Student: Which surface of the GpW protein from Syntrophus gentianae does this antibody Fv cover?

The target: MAYSETDLSNLEAAIIALATGSRKVRVAMGDKIVEFSDTDLDKLKSLRRDMMAELPGTANQRYFLTTTGKGL

The starting design: VH: QVQLQQSGPGLVKPSQTLSLTCTVAGGSISSSGYYWSWIRQPAGKGLEWIGRIYYDGDTNYNPSLKSRVTISVDTSKNQFSLRLSSVTAEDTAVYYCAREPIGENVPSLEMGVWGKGTTVTVSS VL: AIRMTQSPSSLSASVGDRVTITCQASQDIFIILNWYQQKPGKAPKLLIYVARRLATGVPSRFSGSGFGTDFTFTISSLQPEDIATYYCQQIDRGRWTFGQGTKLEIK

Predicted structure:
Amino acid sequence: MAYSETDLSNLEAAIIALATGSRKVRVAMGDKIVEFSDTDLDKLKSLRRDMMAELPGTANQRYFLTTTGKGL
Amino acid sequence: QVQLQQSGPGLVKPSQTLSLTCTVAGGSISSSGYYWSWIRQPAGKGLEWIGRIYYDGDTNYNPSLKSRVTISVDTSKNQFSLRLSSVTAEDTAVYYCAREPIGENVPSLEMGVWGKGTTVTVSS
Amino acid sequence: AIRMTQSPSSLSASVGDRVTITCQASQDIFIILNWYQQKPGKAPKLLIYVARRLATGVPSRFSGSGFGTDFTFTISSLQPEDIATYYCQQIDRGRWTFGQGTKLEIK
Repeated sequence: MAYSETDLSNLEAAIIALATGSRKVRVAMGDKIVEFSDTDLDKLKSLRRDMMAELPGTANQRYFLTTTGKGL
Repeated sequence: QVQLQQSGPGLVKPSQTLSLTCTVAGGSISSSGYYWSWIRQPAGKGLEWIGRIYYDGDTNYNPSLKSRVTISVDTSKNQFSLRLSSVTAEDTAVYYCAREPIGENVPSLEMGVWGKGTTVTVSS
Repeated sequence: AIRMTQSPSSLSASVGDRVTITCQASQDIFIILNWYQQKPGKAPKLLIYVARRLATGVPSRFSGSGFGTDFTFTISSLQPEDIATYYCQQIDRGRWTFGQGTKLEIK
């Protein structure tokens, strides 16, 4: 029901995997494993935005920081 | 360290099939972490993705080219290949092969392994 | 189909200058955007992946930022060896789309 920071991280990894060519991904969300296909990619992007709106505001900041030599 | 070695003819006549091969050296094409891709670039122009193959034979093609494109893999020779049928002068370009990391492996893998390119001219 | 609009198409700058190139996607691509450098006669070289991470061996003067539709590539202090054409690239369900390129020259 409520989403965690771990759920957001798992979803973001799934979005990257599907966008870069995985046909399907299995995602841990809470205590369940849910399977998504590449046809779900836009739905997952929408879900990510919904999760961002529900979580404390730290998630947005991680994409506005410049890359450093440490973040490989 | 992985290198991609391209081979194939640099001159092709119109209406014929362009055929190029990319050999993986210093690593295995049978890797679950990568796709194997073809990209082309006409002289003085931008890059156009042609398609890709997984080592099990699964492919994705650029929709604008898919009716003329076949990408194949031969794991026993550590090679993948491009065939582009019914070529015209508009298919004249430098053709690159590349190793494409898959999704969650992107942050942890060597990125940007490209062949040196093969100049292909389509001319009578 | 996702379109990538890269700006500017060309630019000239002096050694030591800060250089900024932008790329805009026609729809939300999250952070799935890469930046490549291509020198004349050479294959493209990956510099930045997933909007902001440096590829192995890439100097720290290169950086990237952005998410969603608007992305920025920066060279903090331009060097003579940075003469090249730069491309952004997005990936959507395994399909690659490149920006038009930015030709960078040094005055």

Tutor: It covers the helix carrying E12 to T20, the following G21 to R23 loop, a helix spanning D38 to R49, and the region around Y63. Target residues have no prefix, while H: and L: mark the binder's heavy and light chains, each numbered sequentially. Every structure and outcome here is a computed prediction, with no laboratory measurement behind it.

Student: What does the first trial, H:D58E/L:D28Q/L:R52Q, do?

Tutor: It underperforms badly in silico, with no reliable binding arrangement. Originally H:D58 pairs with R23, L:D28 pairs with R49, and L:R52 grazes R62 and Y63. Disturbed salt bridges may matter, but the changes cannot be separated.

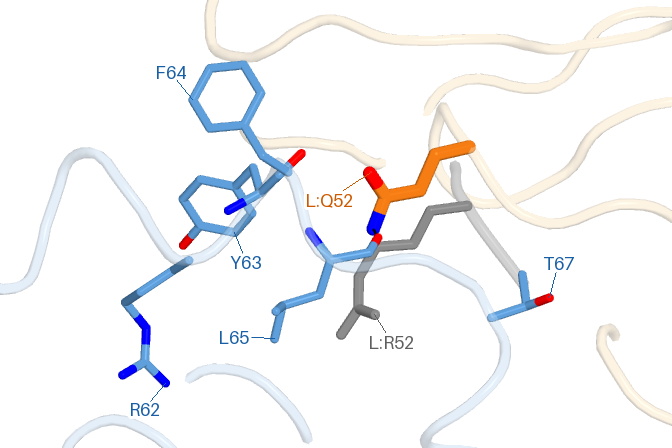
L:R52Q near R62 and Y63, with the old side chain gray, the new one orange and target residues blue. Here and below, any dashes link polar atoms that lie close in one sampled model; some don't hold up in repeat predictions, and the text doesn't count them.

Student: And H:T59Y/H:I102Q/L:F30N?

Tutor: This underperforms in silico. L:F30, in CDR-L1, lies against E12, I15, I16, R48 and Y63. Asparagine, in a shifted pose, keeps only I15 and a hydrogen bond to R48. Losing the ring is a plausible cause, as both heavy-chain positions have only marginal contact.

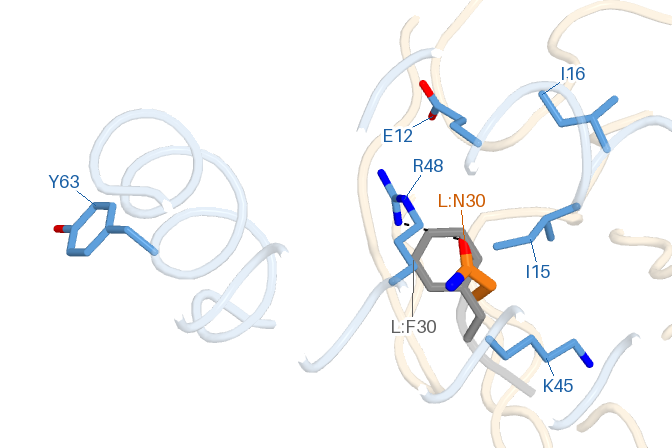
L:F30N among E12, I15, I16, R48 and Y63.

Student: What about L:I29V/L:F30L/L:G94M?

Tutor: It underperforms by a wide margin in silico, and cannot be placed confidently. L:I29 only brushes K45, but the trial also removes the L:F30 ring and adds bulk at L:G94, whose backbone hydrogen-bonds to that of A19.

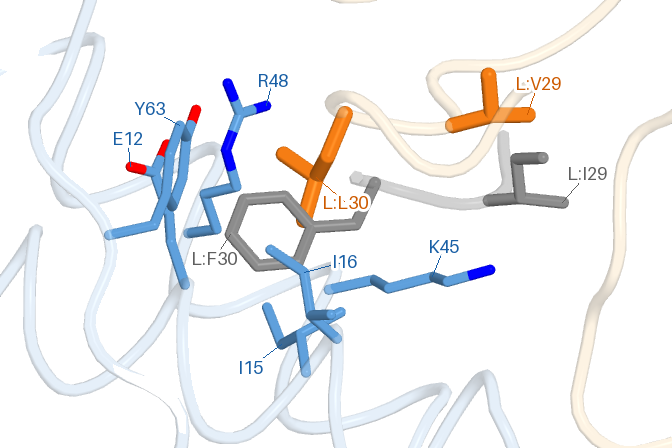
L:F30L and L:I29V near I15, I16, K45 and Y63.

Student: Next is H:Y35H/L:I32M/L:R93L.

Tutor: In silico it underperforms severely, leaving no dependable pose. All three original residues hold the helix end: H:Y35 hydrogen-bonds to the G21 backbone, L:I32 rests on I16 and A19, and L:R93 bonds backbone to backbone with A19 while lying against D38 and L41. Any could be responsible.

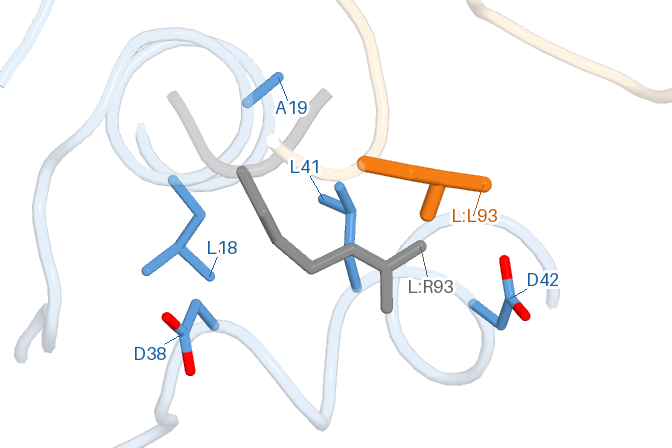
L:R93L beside A19, D38 and L41.

Student: How does L:D28V fare?

Tutor: It underperforms sharply in silico, with no trustworthy placement. The aspartate makes a salt bridge with R49 and a backbone hydrogen bond with K45. Valine cannot complement this positive patch, so the charge probably matters.

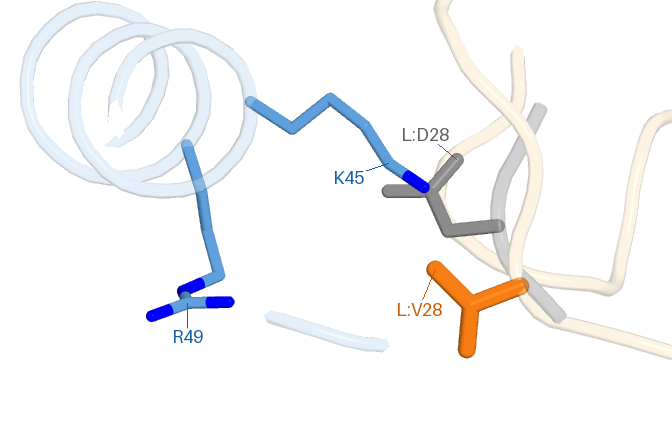
L:D28V with K45 and R49.

Student: And L:G94S?

Tutor: This also underperforms heavily in silico, and the pose becomes uncertain. Serine could in principle keep the backbone bond to A19. Since the methionine variant fares badly too, I infer that CDR-L3 needs glycine's small size or flexibility here.

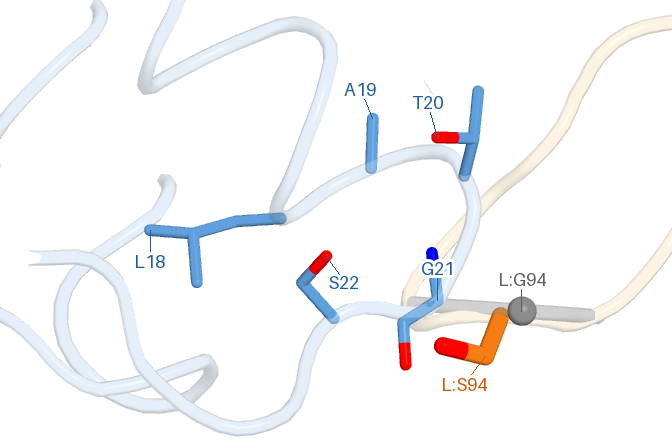
L:G94S, laid onto the earlier design's pose, near A19, T20 and G21.

Student: What happens with L:I91V?

Tutor: It underperforms in silico. Isoleucine sits against T20, whereas valine, one carbon smaller, only skims A19 and T20 as the binder shifts. The extra reach seems useful.

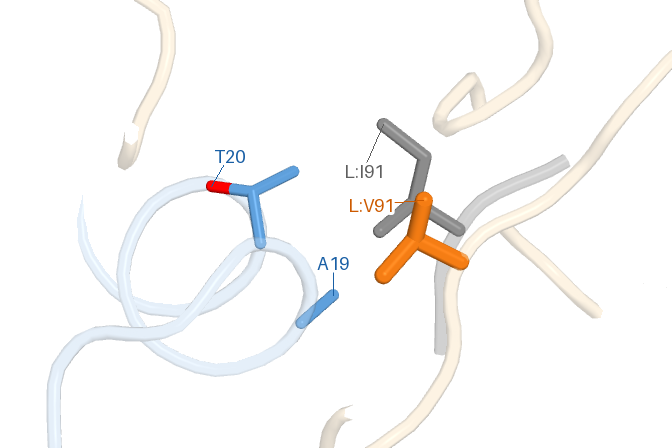
L:I91V beside A19 and T20.

Student: And L:I31L?

Tutor: It underperforms drastically in silico, with no credible pose. L:I31 rests against Y63, and leucine is just as large and nonpolar. Branching may shape CDR-L1, but the contacts do not explain such a drop.

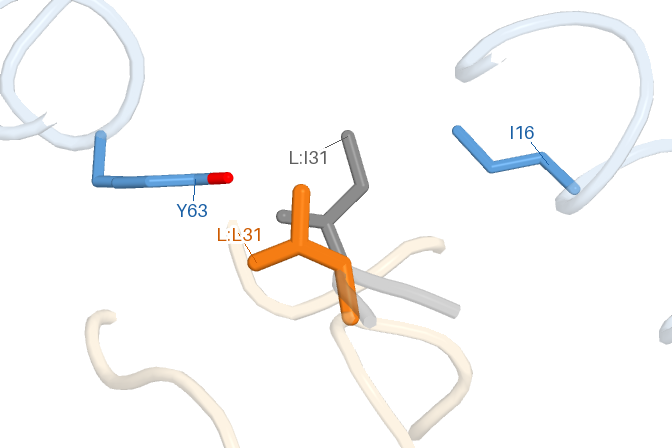
L:I31L with I16 and Y63.

Student: What does H:E104Y give?

Tutor: It outperforms the starting design in silico and becomes the current lead. The CDR-H3 glutamate hardly reaches A17, while tyrosine lies against I16 and T20 in an adjusted pose. A ring probably suits this largely nonpolar helix face better than a charge.

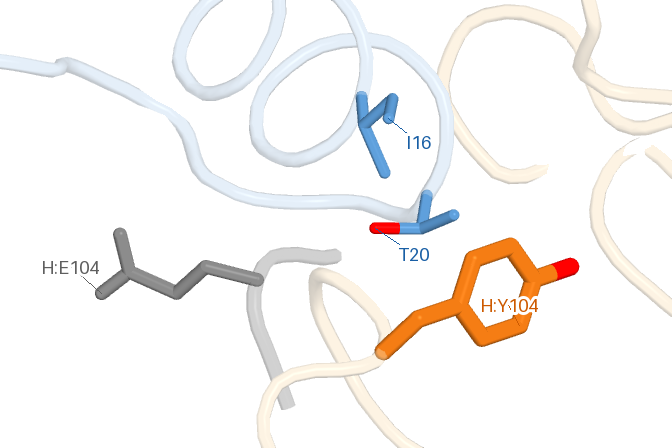
H:E104Y with I16 and T20, the old binder laid onto the new pose.

Student: Building on that, H:N60S/H:I102T/L:I32L?

Tutor: It roughly matches the current lead in silico and is not kept. H:T102 turns light contact into a hydrogen bond with S22 and packing against T20 and G21. However, H:S60 gives up a faint touch on R23, and L:L32 keeps I16 and A19 but loses I15. As the binder moves, L:F30, L:I31 and L:R52 leave Y63. Gains and losses may cancel.

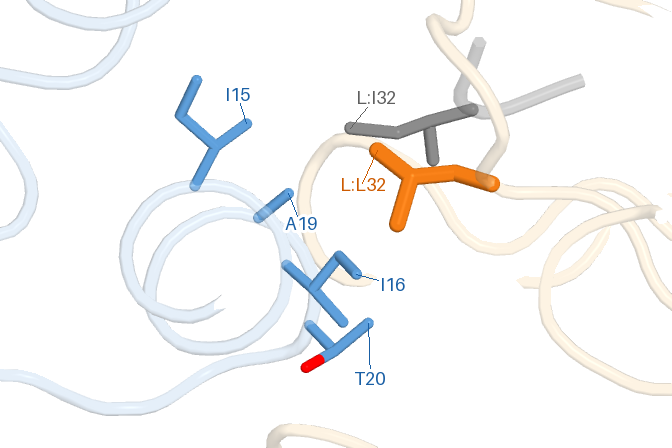
L:I32L beside I15, I16 and A19.

Student: How about L:I31F?

Tutor: It underperforms the current lead in silico. Position 31 moves from Y63 to E12 and I16, while L:F30 loses all three and meets K45. The new ring apparently displaces its neighbour, another hint that shape matters here.

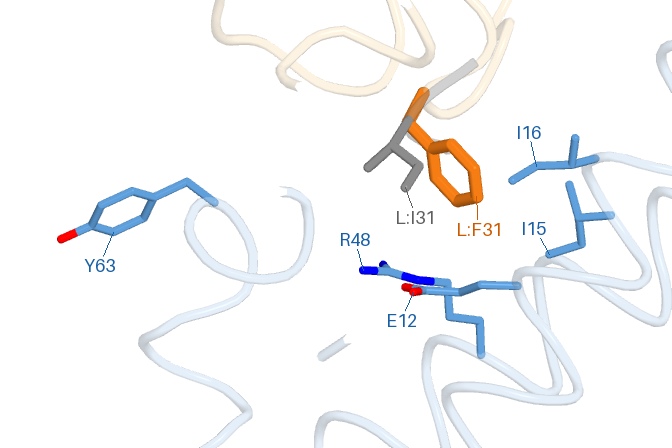
L:I31F among E12, I16 and Y63.

Student: And H:E100Q/H:S108A/L:I32V?

Tutor: This outperforms the current lead in silico, so all three changes carry forward. L:V32 keeps I16 and A19 but releases I15, position H:100 still just grazes T20, and H:108 makes no lasting contact. H:I102 gains G21, while an H:R52 hydrogen bond to T20 and an L:R93 salt bridge with D42 disappear. These contacts do not explain the gain, and no single change can be credited.

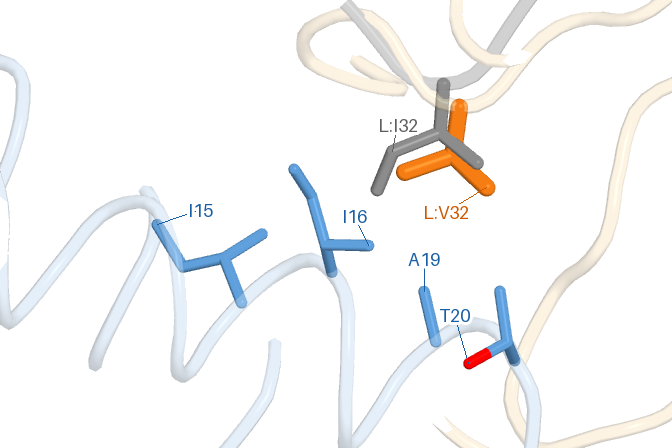
L:I32V with I15, I16 and A19.

Student: What of H:P107E/H:G112D/L:I29V?

Tutor: It is about level in silico, so the current lead stays. Neither CDR-H3 position holds the target before or after, and valine brushes K45 as isoleucine does.

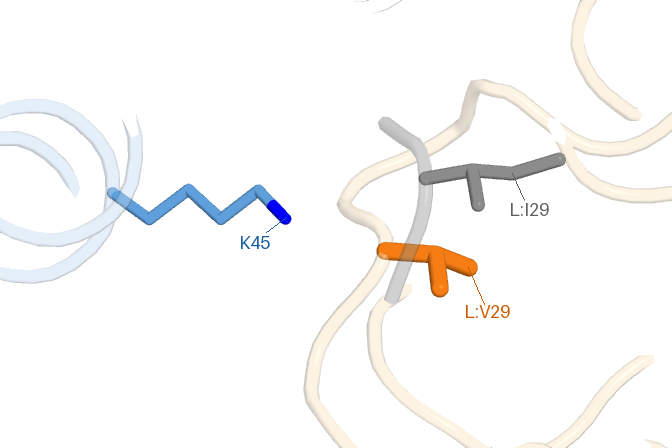
L:I29V near K45.

Student: And L:F30V?

Tutor: In silico it underperforms. Valine reaches I15, K45 and R48 but loses E12, I16 and Y63, and the binder repositions, with L:R93 trading D38 for a salt bridge to D42. Like the asparagine and leucine variants, this suggests that the patch needs a broad ring.

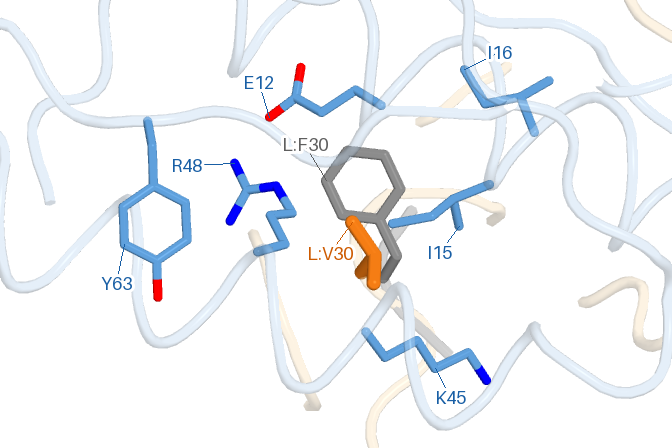
L:F30V among E12, I15, I16, K45, R48 and Y63.

Student: What does L:D28A/L:R53F/L:D92L do?

Tutor: It underperforms greatly in silico, with no convincing arrangement. L:R53 only skims K70 and G71, and L:D92 only skims A19, L41 and K45. Losing the L:D28 salt bridge to R49 could suffice, given L:D28V, though the other changes may contribute.

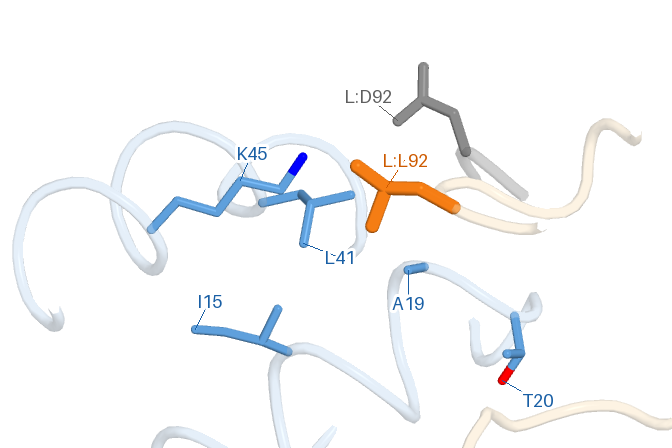
L:D92L, laid onto the earlier design's pose, near A19, L41 and K45.

Student: And L:I29V alone?

Tutor: It performs about equally in silico and is not adopted. Either side chain merely grazes K45, which points to the other two changes as the likelier trouble in L:I29V/L:F30L/L:G94M.

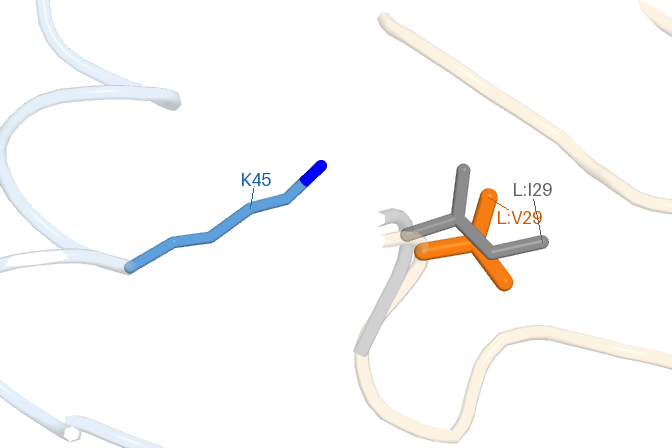
L:I29V alongside K45.

Student: What about L:R93Y?

Tutor: It underperforms in silico. Tyrosine keeps the A19 backbone bond and the contacts with D38 and L41, and L:D92 even gains a salt bridge with K45. The contacts leave the drop unexplained, though arginine's charge may suit the acidic D38 and D42.

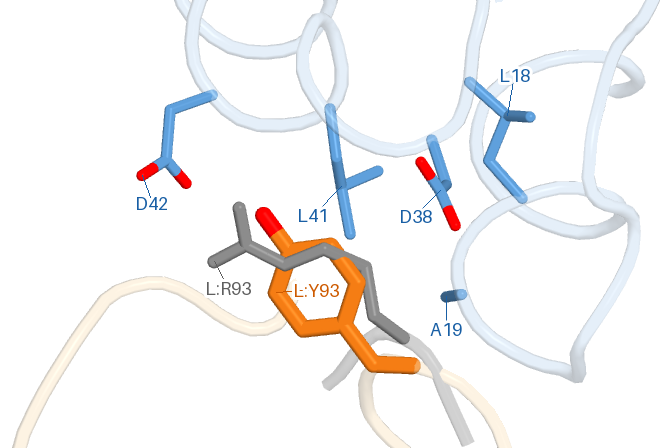
L:R93Y with A19, D38, L41 and D42.

Student: Which design is best overall?

Tutor: The one carrying H:E100Q/H:E104Y/H:S108A/L:I32V. It far outperforms the start in silico, although its predicted interface is only moderately confident.

Its sequence: VH: QVQLQQSGPGLVKPSQTLSLTCTVAGGSISSSGYYWSWIRQPAGKGLEWIGRIYYDGDTNYNPSLKSRVTISVDTSKNQFSLRLSSVTAEDTAVYYCARQPIGYNVPALEMGVWGKGTTVTVSS VL: AIRMTQSPSSLSASVGDRVTITCQASQDIFIVLNWYQQKPGKAPKLLIYVARRLATGVPSRFSGSGFGTDFTFTISSLQPEDIATYYCQQIDRGRWTFGQGTKLEIK

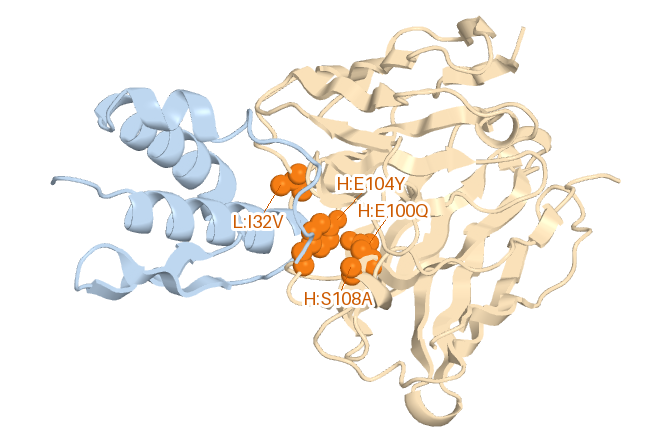
The final complex, with the target pale blue, the binder pale orange and side chains that differ from the start as orange spheres.

Student: So what does this target want from a binder?

Tutor: The predictions favor nonpolar cover along the I15 to T20 helix face: phenylalanine at L:30, tyrosine at H:104, and isoleucine at L:31 and L:91, with some latitude among aliphatic residues at L:32. They favor aspartate at L:28 facing R49, arginine at L:93 near D38, and glycine at L:94. The helix end is held through hydrogen bonds, from L:R93 and L:G94 to A19, H:G103 to T20, and H:Y35 to G21.

They argue against removing the L:28 charge, shrinking L:30 or L:91, reshaping L:31, putting tyrosine at L:93, or adding a side chain at L:94.